Target, lysozyme from Pseudomonadota: MPTTTTHCSANPPTDANANLSLSAEGQRALQQNEGLRRVYYNDTANNCTFGVGSLAHMGPCTARELGQPVPDSAIRAQLATGIRRAEQIVRNAVPGQALTQEQFDAAVSFAYNVPGGARAALNPANRGDMAAVARNMNDYVYVHAHDAHGRPVGPPLRSDGLVSRRRREAAPFLASPPAPASALEPASGATP

Starting nanobody, numbered sequentially along the chain: EVQLLESGGGLVQPGGSLRLSCAASGFTVSSNYMSWVRQAPGKGPEWVSGIFPGGSDIYYADSVKGRFTISRDNSKNTLYLQMNSLRAEDTAVYYCAKLDIFRGYVFPLYRGQGTLVTVSS

Predicted complex (target, then binder):
């Protein structure tokens, strides 16, 4: 005789990557990708920057800013803020597909650098198309210079540093893409 | 959904002209940094031209300056590339691209399927 047993489990699943955070290895890789500068400096896009790729403002540092020291506490606080923002961008971009830790770390590194482009680049992951994610990431290799008012000027220029970084960030998406988002099947005792 | 559809390519003799069109939907052309990118057979992609929001800043690759003109028609949500004085080296698939600009990085977020331009010598 069938029984109608309903067990109320925990709430429905949240975002597929809600329980992932940037790993210690991922944070080290992010810092290698961004570098660490303890001063205000102009980055490759001519934007005033400090710490671990922390944007102070669009356009070049003023004369008063350039070379000025930044306290380690400010660097750590801005890095932590940037990481949290990037993590949330990744979770929001890929709500429908669990990522591996390595894929999540790489996506966070990408979103840290390209917050405005991360949703579009990562979107194919929602259908399990990790190769498309890798291809999309590898397109993000162009920069503009900025004038003193922070406005982009001139043609976009291809950055060899970004090319190398994108290849590193894309690699976890080429190695072992997850299967389609798993709704867990009842446990199976049989091997395939 | 963002869509871009390029058209207007074809076969043309050197010195000839073509006008490419890019019909956009899902976003407003005039509010975005838009560009043309081309890819010749066996080569990597090459940025050709860009137009910033508001239309006041327009840029060209050195290889096309004085021969190509980027423009848009806001009422039709359409980007154009007028190509004059075409040369054999202009042979490529031409893509319209919606670019994202953040921190000075310019990224091709979306592009269409492209339209082939062949300049026959």
């Amino acid at each position: 005789m069938p029984t109608t047993t309903t067990h109320c489990s925990a709430n429905p699943p949240t975002d597929a990557n809600a329980n992932l955070s940037l790993s210690a290895e991922g944070q080290r890789a992010l810092q290698q990708n961004e570098g660490l500068r303890r001063v205000y400096y102009n980055d490759t896009a001519n934007n005033c920057t400090f710490g671990v790729g922390s944007l102070a403002h669009m356009g070049p540092c003023t004369a008063r800013e350039l070379g000025q020291p930044v306290p380690d506490s400010a660097i750590r606080a801005q890095l932590a803020t940037g990481i949290r923002r990037a993590e949330q961008i990744v979770r929001n971009a890929v709500p429908g597909q669990a990522l591996t830790q390595e894929q999540f770390d790489a996506a966070v590194s990408f979103a840290y650098n390209v917050p405005g482009g991360a949703r579009a680049a990562l979107n194919p992951a929602n259908r399990g198309d990790m190769a498309a994610v890798a291809r999309n990431m590898n397109d993000y290799v162009y920069v503009h210079a900025h004038d003193a008012h922070g406005r982009p000027v001139g043609p976009p220029l291809r950055s060899d540093g970004l090319v190398s970084r994108r290849r590193r960030e894309a690699a976890p998406f080429l190695a072992s893409p997850p299967a389609p988002a798993s709704a867990l099947e009842p446990a199976s005792g049989a091997t395939p | 959904e963002v869509q871009l559809l390029e058209s207007g390519g074809g076969l043309v003799q050197p010195g000839g002209s073509l006008r490419l069109s890019c019909a956009a939907s899902g976003f407003t052309v005039s509010s975005n940094y838009m560009s043309w990118v081309r890819q010749a057979p066996g080569k990597g992609p090459e940025w050709v031209s860009g137009i910033f929001p508001g239309g006041s800043d327009i840029y060209y690759a050195d290889s096309v300056k004085g021969r190509f003109t980027i423009s848009r028609d806001n009422s039709k949500n359409t980007l154009y590339l007028q190509m004059n004085s075409l040369r054999a080296e202009d042979t490529a698939v031409y893509y319209c691209a919606k670019l994202d600009i953040f921190r000075g990085y310019v990224f091709p977020l979306y592009r269409g399927q492209g339209t082939l331009v062949t300049v026959s010598s």

All structures and outcomes described here were computational predictions, assessed at the interface rather than measured.

## Candidate 1

The changes Tyr105Phe+Val106Tyr+Phe107Tyr were made in the binder's CDR3. The starting design, which served as the first baseline, could not be placed reliably on the target, so its contacts were unknown. The combination was predicted to be deleterious and was dropped. Its placement was also uncertain, leaving no structural explanation.

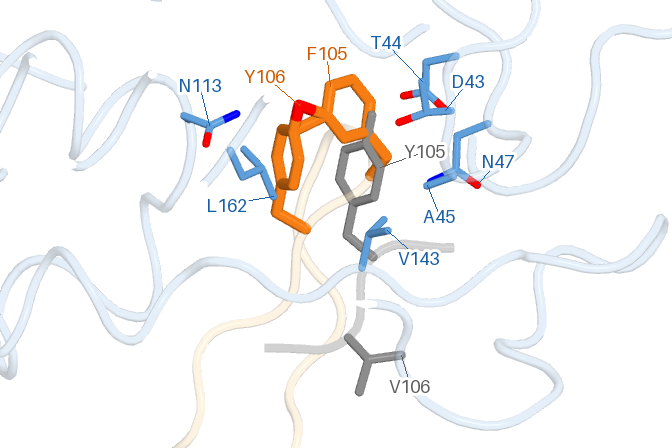
Tyr105Phe+Val106Tyr, with the previous binder overlaid on the new pose, old side chains in gray, new ones in orange, and target residues including Thr44, Asn113 and Leu162 in blue. Dashes in these pictures mark polar contacts in a single prediction; the description keeps to bonds found in a majority of the models.

## Candidate 2

Arg103Asn replaced a charged CDR3 residue, whose partners were unknown, with a shorter, neutral amide. This was predicted to be deleterious, and Arg103 stayed. Neither model was reliable enough to show why.

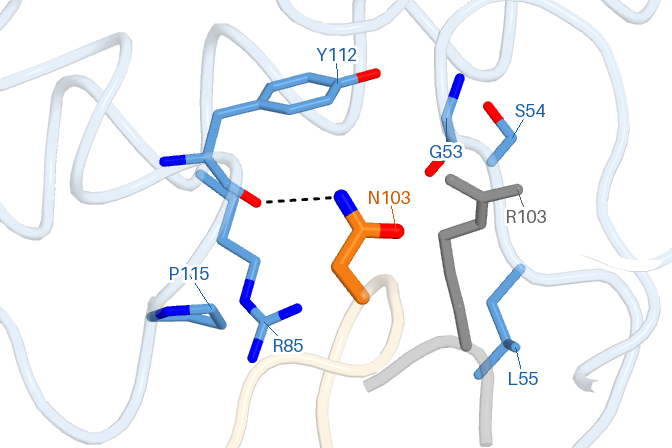
Arg103Asn near target Gly53, Leu55 and Tyr112, with the previous binder overlaid on the new pose.

## Candidate 3

Tyr33Phe removed the hydroxyl from a CDR1 residue with no assignable contacts. The predicted effect was deleterious, so the baseline was kept. The hydroxyl may have served as a hydrogen-bonding group, but the uncertain placement could not confirm this.

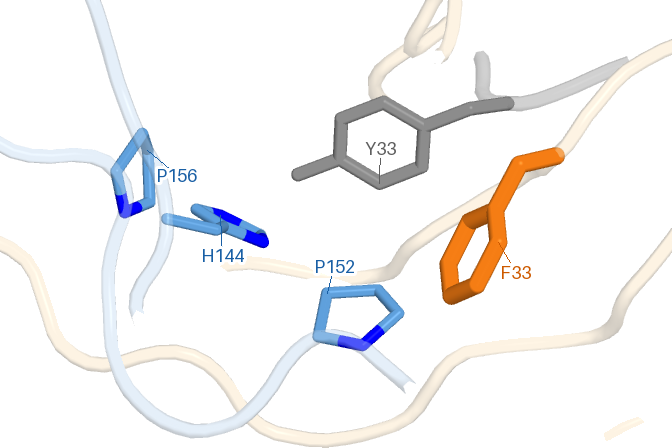
Tyr33Phe with target His144, Pro152 and Pro156.

## Candidate 4

In CDR2, Asp57Tyr exchanged a small acid of undetermined contacts for an aromatic residue. The change was predicted to be strongly beneficial and entered the baseline. The binder now adopted a well-defined pose, with Tyr57 resting against target Pro152 and hydrogen-bonding to the backbone of target Gly154. A ring probably suited this proline-rich loop better than a carboxylate, which offers little nonpolar surface and is costly to remove from water.

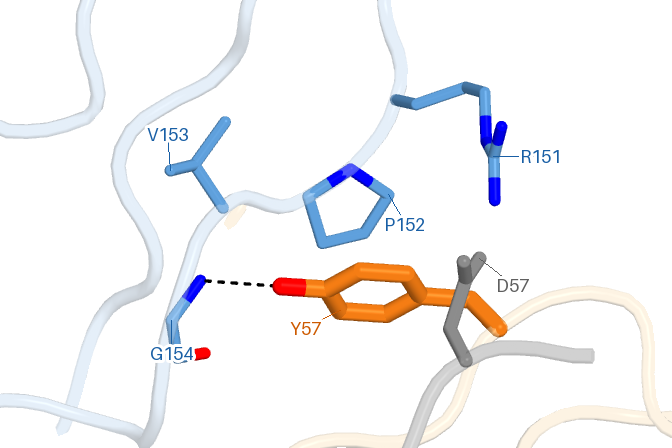
Asp57Tyr with target Arg151, Pro152, Val153 and Gly154.

## Candidate 5

Tyr33Leu+Pro108Thr+Leu109Trp altered CDR1 and CDR3. Binder Tyr33 had packed against and hydrogen-bonded to target His144. Pro108 had rested on target Asp139 and Tyr140, while Leu109 had grazed target Gly116, Gly117, Ala120 and Tyr140.

Predicted to be strongly deleterious, the set was discarded. The binder no longer had a reliable placement. Loss of the histidine contact, loss of proline's rigidity or crowding by tryptophan could each have contributed.

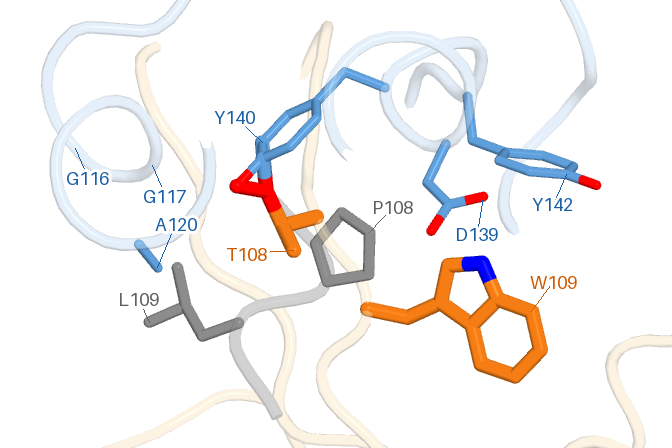
Pro108Thr+Leu109Trp with target Gly116, Ala120, Asp139 and Tyr140.

## Candidate 6

Arg103Tyr+Pro108Leu+Leu109Phe lay entirely in CDR3. Binder Arg103 had hydrogen-bonded through its backbone to target Asn47, bonded to the backbone of target Gly53 and leaned on target Leu55. Pro108 had contacted target Asp139 and Tyr140, and Leu109 had only skimmed the surface nearby.

The prediction was strongly deleterious, and the baseline stood. No dependable pose remained. This set and the previous one both removed Pro108 and enlarged Leu109, but neither isolated a cause.

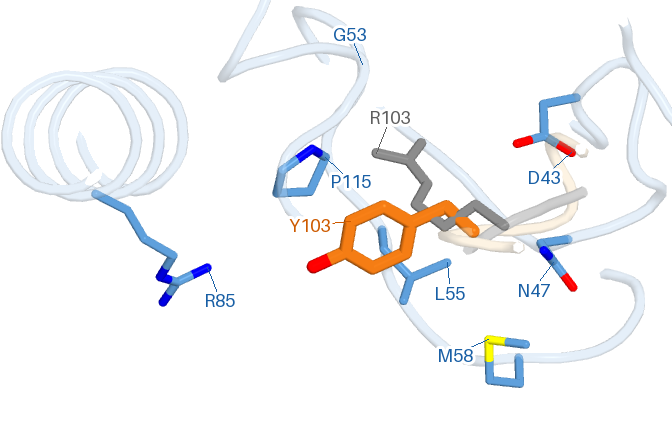
Arg103Tyr with target Asn47, Gly53 and Leu55.

## Candidate 7

Asn32Ser shortened a CDR1 residue that had made no consistent contact with the target. It was predicted to be strongly beneficial and was carried forward. Ser32 likewise lacked a stable partner, although binder Tyr57 gained packing against target Val153. The smaller residue may have let neighboring loops settle differently, but the contacts did not account for so large an effect.

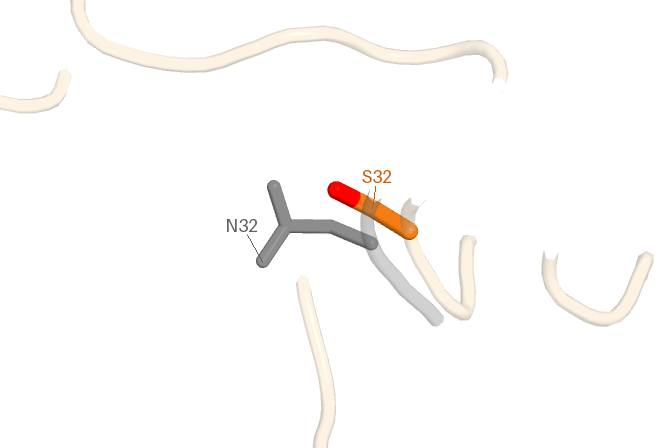
Asn32Ser, with no target residue close enough to be drawn.

## Candidate 8

Asp100Glu+Tyr105Gln+Phe107Val lengthened an acid and replaced two aromatics in CDR3. Binder Asp100 had lacked a steady partner. Tyr105 had lain against target Asn113, Val143 and Leu162, and Phe107 against target Val114, Gly116, Gly117 and Tyr140.

The combination was predicted to be beneficial and became the baseline. Gln105 kept the contact with target Leu162 while hydrogen-bonding to target Arg166 and to both the side chain and backbone of Asn113. Val107 still met target Val114 and Tyr140, and Glu100 brushed target Gly116. Elsewhere, binder Phe102 gained packing on target Asn113, Leu109 settled onto target Gly116, and the Pro108 backbone bonded to target Tyr140.

Glutamine's amide, both a donor and an acceptor, plausibly matched these polar helix residues, while valine may have allowed a closer approach. The individual contributions were not separated.

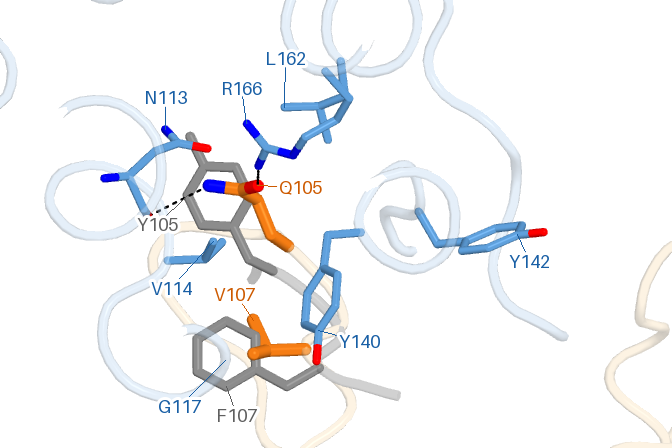
Tyr105Gln+Phe107Val with target Asn113, Val114, Tyr140, Leu162 and Arg166.

## Candidate 9

Val106Ile enlarged a CDR3 residue that had formed a backbone-to-backbone hydrogen bond with target Tyr142 and packed against target Tyr142, Val143, His144 and Pro156. The change was predicted to be neutral and was not retained. Ile106 preserved all these interactions, with gains and losses elsewhere in the interface. Both side chains are β-branched and hydrophobic, so they probably supported the same extended backbone.

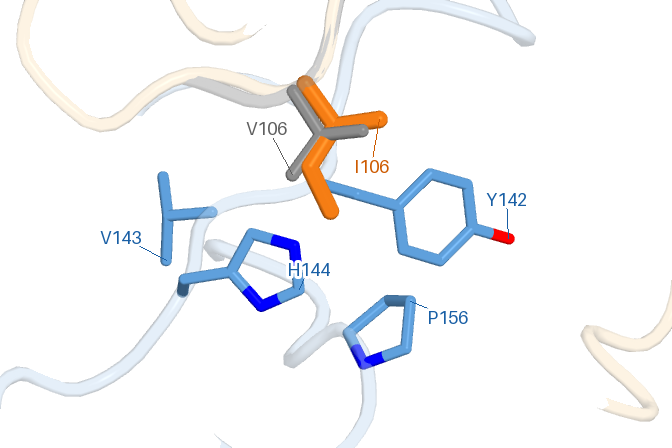
Val106Ile with target Tyr142, Val143, His144 and Pro156.

## Candidate 10

Tyr59Val+Val107Thr+Pro108Ser spanned CDR2 and CDR3. Binder Tyr59 had covered target His144, Gly154, Pro155 and Pro156. Val107 had touched target Val114 and Tyr140, and Pro108 target Asp139 and Tyr140.

A strongly deleterious effect was predicted, and the set was rejected. The binder's position became uncertain, possibly because shrinking one side chain and making two others polar weakened separate packing surfaces at once.

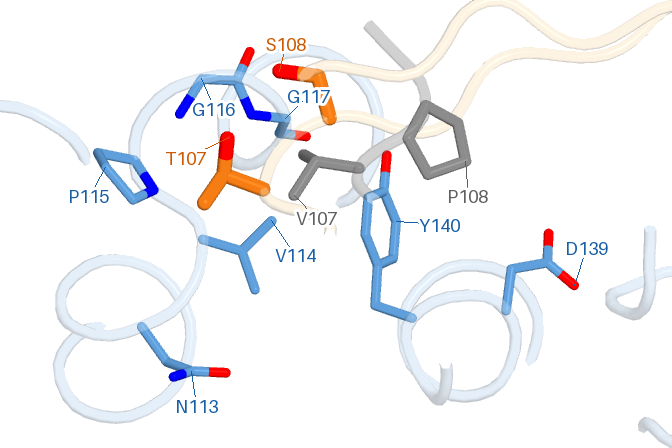
Val107Thr+Pro108Ser with target Val114, Asp139 and Tyr140.

## Candidate 11

Tyr57Trp enlarged the CDR2 ring that had contacted target Val153 and hydrogen-bonded to the backbone of target Gly154. The predicted effect was neutral, so tyrosine remained. Trp57 lost the hydrogen bond but spread across target His144, Pro152, Val153 and Gly154, suggesting that broader packing compensated.

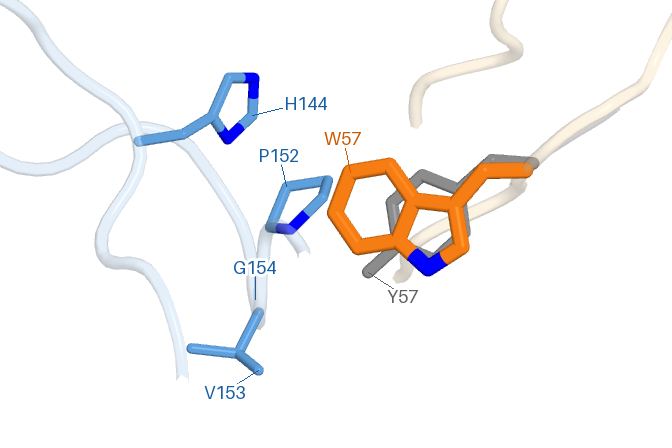
Tyr57Trp with target His144, Pro152, Val153 and Gly154.

## Candidate 12

Tyr57His+Arg103Trp+Val106Trp affected three contact sites. Binder Tyr57 had engaged target Val153 and Gly154, and Val106 the target's Tyr142–His144 segment and Pro156. Arg103 had formed a salt bridge with target Glu34 and hydrogen bonds with target Thr44 and Gly53.

This candidate was predicted to be strongly deleterious and was set aside. It yielded no trustworthy pose. The tryptophans may have been too bulky, or histidine a poorer partner for the target loop, but no single change could be blamed.

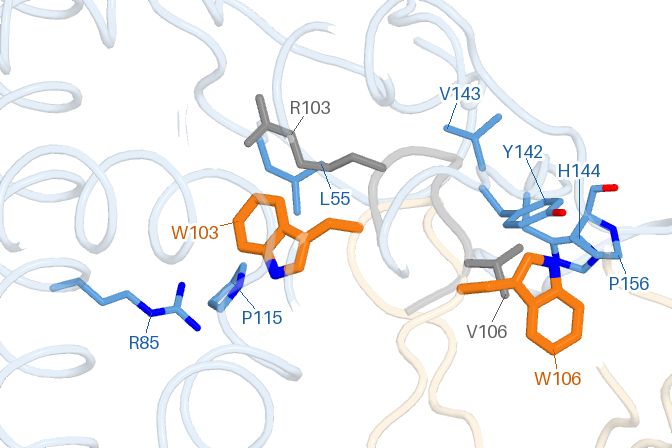
Arg103Trp+Val106Trp with target Leu55, Pro115, Tyr142 and His144.

## Candidate 13

Tyr59Asn removed the CDR2 ring that had lain across target His144, Gly154, Pro155 and Pro156. The change was predicted to be strongly deleterious, and Tyr59 was kept. Asn59 reached only target Gly154, and the binder's framework Trp47 lost its packing against target Tyr142. The small amide apparently could not replace a broad aromatic face against the histidine and prolines.

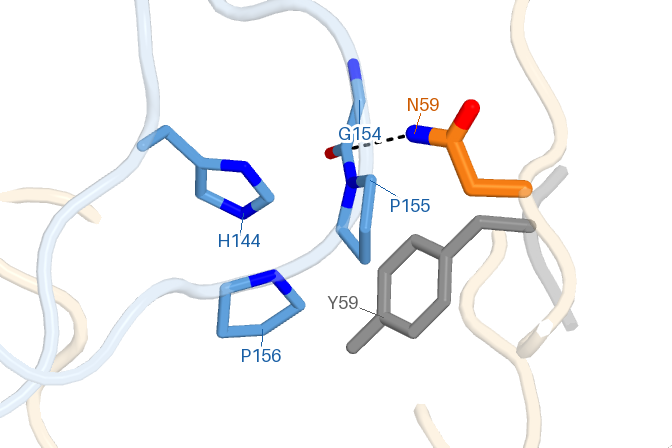
Tyr59Asn with target His144, Gly154, Pro155 and Pro156.

## Candidate 14

Arg103Lys conserved the charge of the CDR3 residue that had paired with target Glu34 and bonded to target Thr44 and Gly53. It was predicted to be neutral, leaving the baseline unchanged. Lys103 kept the bond to the target Gly53 backbone and packed on target Leu55, but lacked the salt bridge and the Thr44 bond. Those two interactions therefore seemed dispensable when a long, positive hydrogen-bond donor remained.

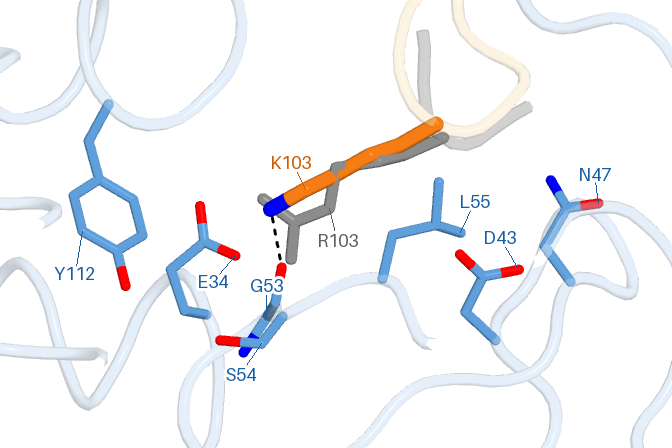
Arg103Lys with target Glu34, Gly53 and Leu55.

## Candidate 15

Ile101Leu+Gly104Asp+Leu109Phe modified CDR3. Binder Ile101 had packed against target His144, and Leu109 against target Gly116. Gly104 had lightly contacted target Thr44, Ala45 and Tyr142–His144.

The set was predicted to be strongly deleterious and was not adopted. Leu101 shifted to target Pro152, Phe109 only grazed target Gly116, and binder Phe102 lost its packing on target Asn113. Asp104 packed on target Thr44, Ala45 and Val143, hydrogen-bonded to Thr44 and formed a backbone-to-backbone bond with target His144. Confining a charge or losing glycine's flexibility may have outweighed these added contacts, although the other changes could also have been responsible.

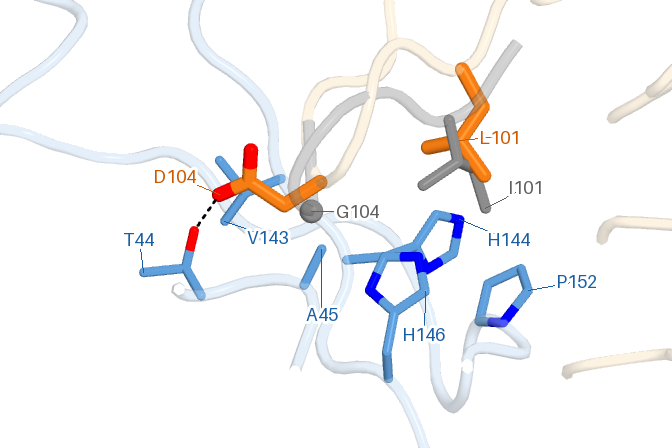
Gly104Asp+Ile101Leu with target Thr44, Ala45, His144 and Pro152.

## Best design and target preferences

Candidate 8 ranked highest, carrying Asn32Ser+Asp57Tyr+Asp100Glu+Tyr105Gln+Phe107Val. Its interface was confidently modelled and was predicted to be far better than that of the starting design.

Final sequence: EVQLLESGGGLVQPGGSLRLSCAASGFTVSSSYMSWVRQAPGKGPEWVSGIFPGGSYIYYADSVKGRFTISRDNSKNTLYLQMNSLRAEDTAVYYCAKLEIFRGQVVPLYRGQGTLVTVSS

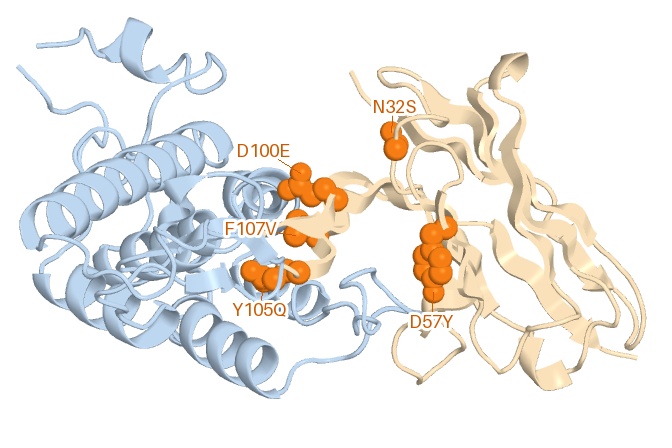
The final complex, with the target in pale blue, the binder in pale orange and side chains differing from the start as orange spheres.

The predictions favored aromatic binder residues around target Tyr142, His144 and the Pro152–Pro156 loop, supplied by Tyr33, Trp47, Phe52, Tyr57 and Tyr59. Single changes gave the clearest support for tyrosine at 59 and for tyrosine or tryptophan at 57. Serine was preferred to asparagine at 32, apparently for indirect reasons.

In CDR3, the models favored arginine or lysine at 103, near target Gly53, and valine or isoleucine at 106, paired with the target Tyr142 backbone. The preferred arrangement also placed polar Gln105 between target Asn113 and Arg166, compact Val107 and Pro108 against target Tyr140, and Leu109 on target Gly116, although these positions were varied only in combination.

The predictions argued against aspartate at binder position 57, asparagine at 59 or 103, and loss of the Tyr33 hydroxyl. With less certainty about the cause, they also disfavored combinations that replaced Pro108 or Gly104, or that put aromatic residues at 103, 106 or 109.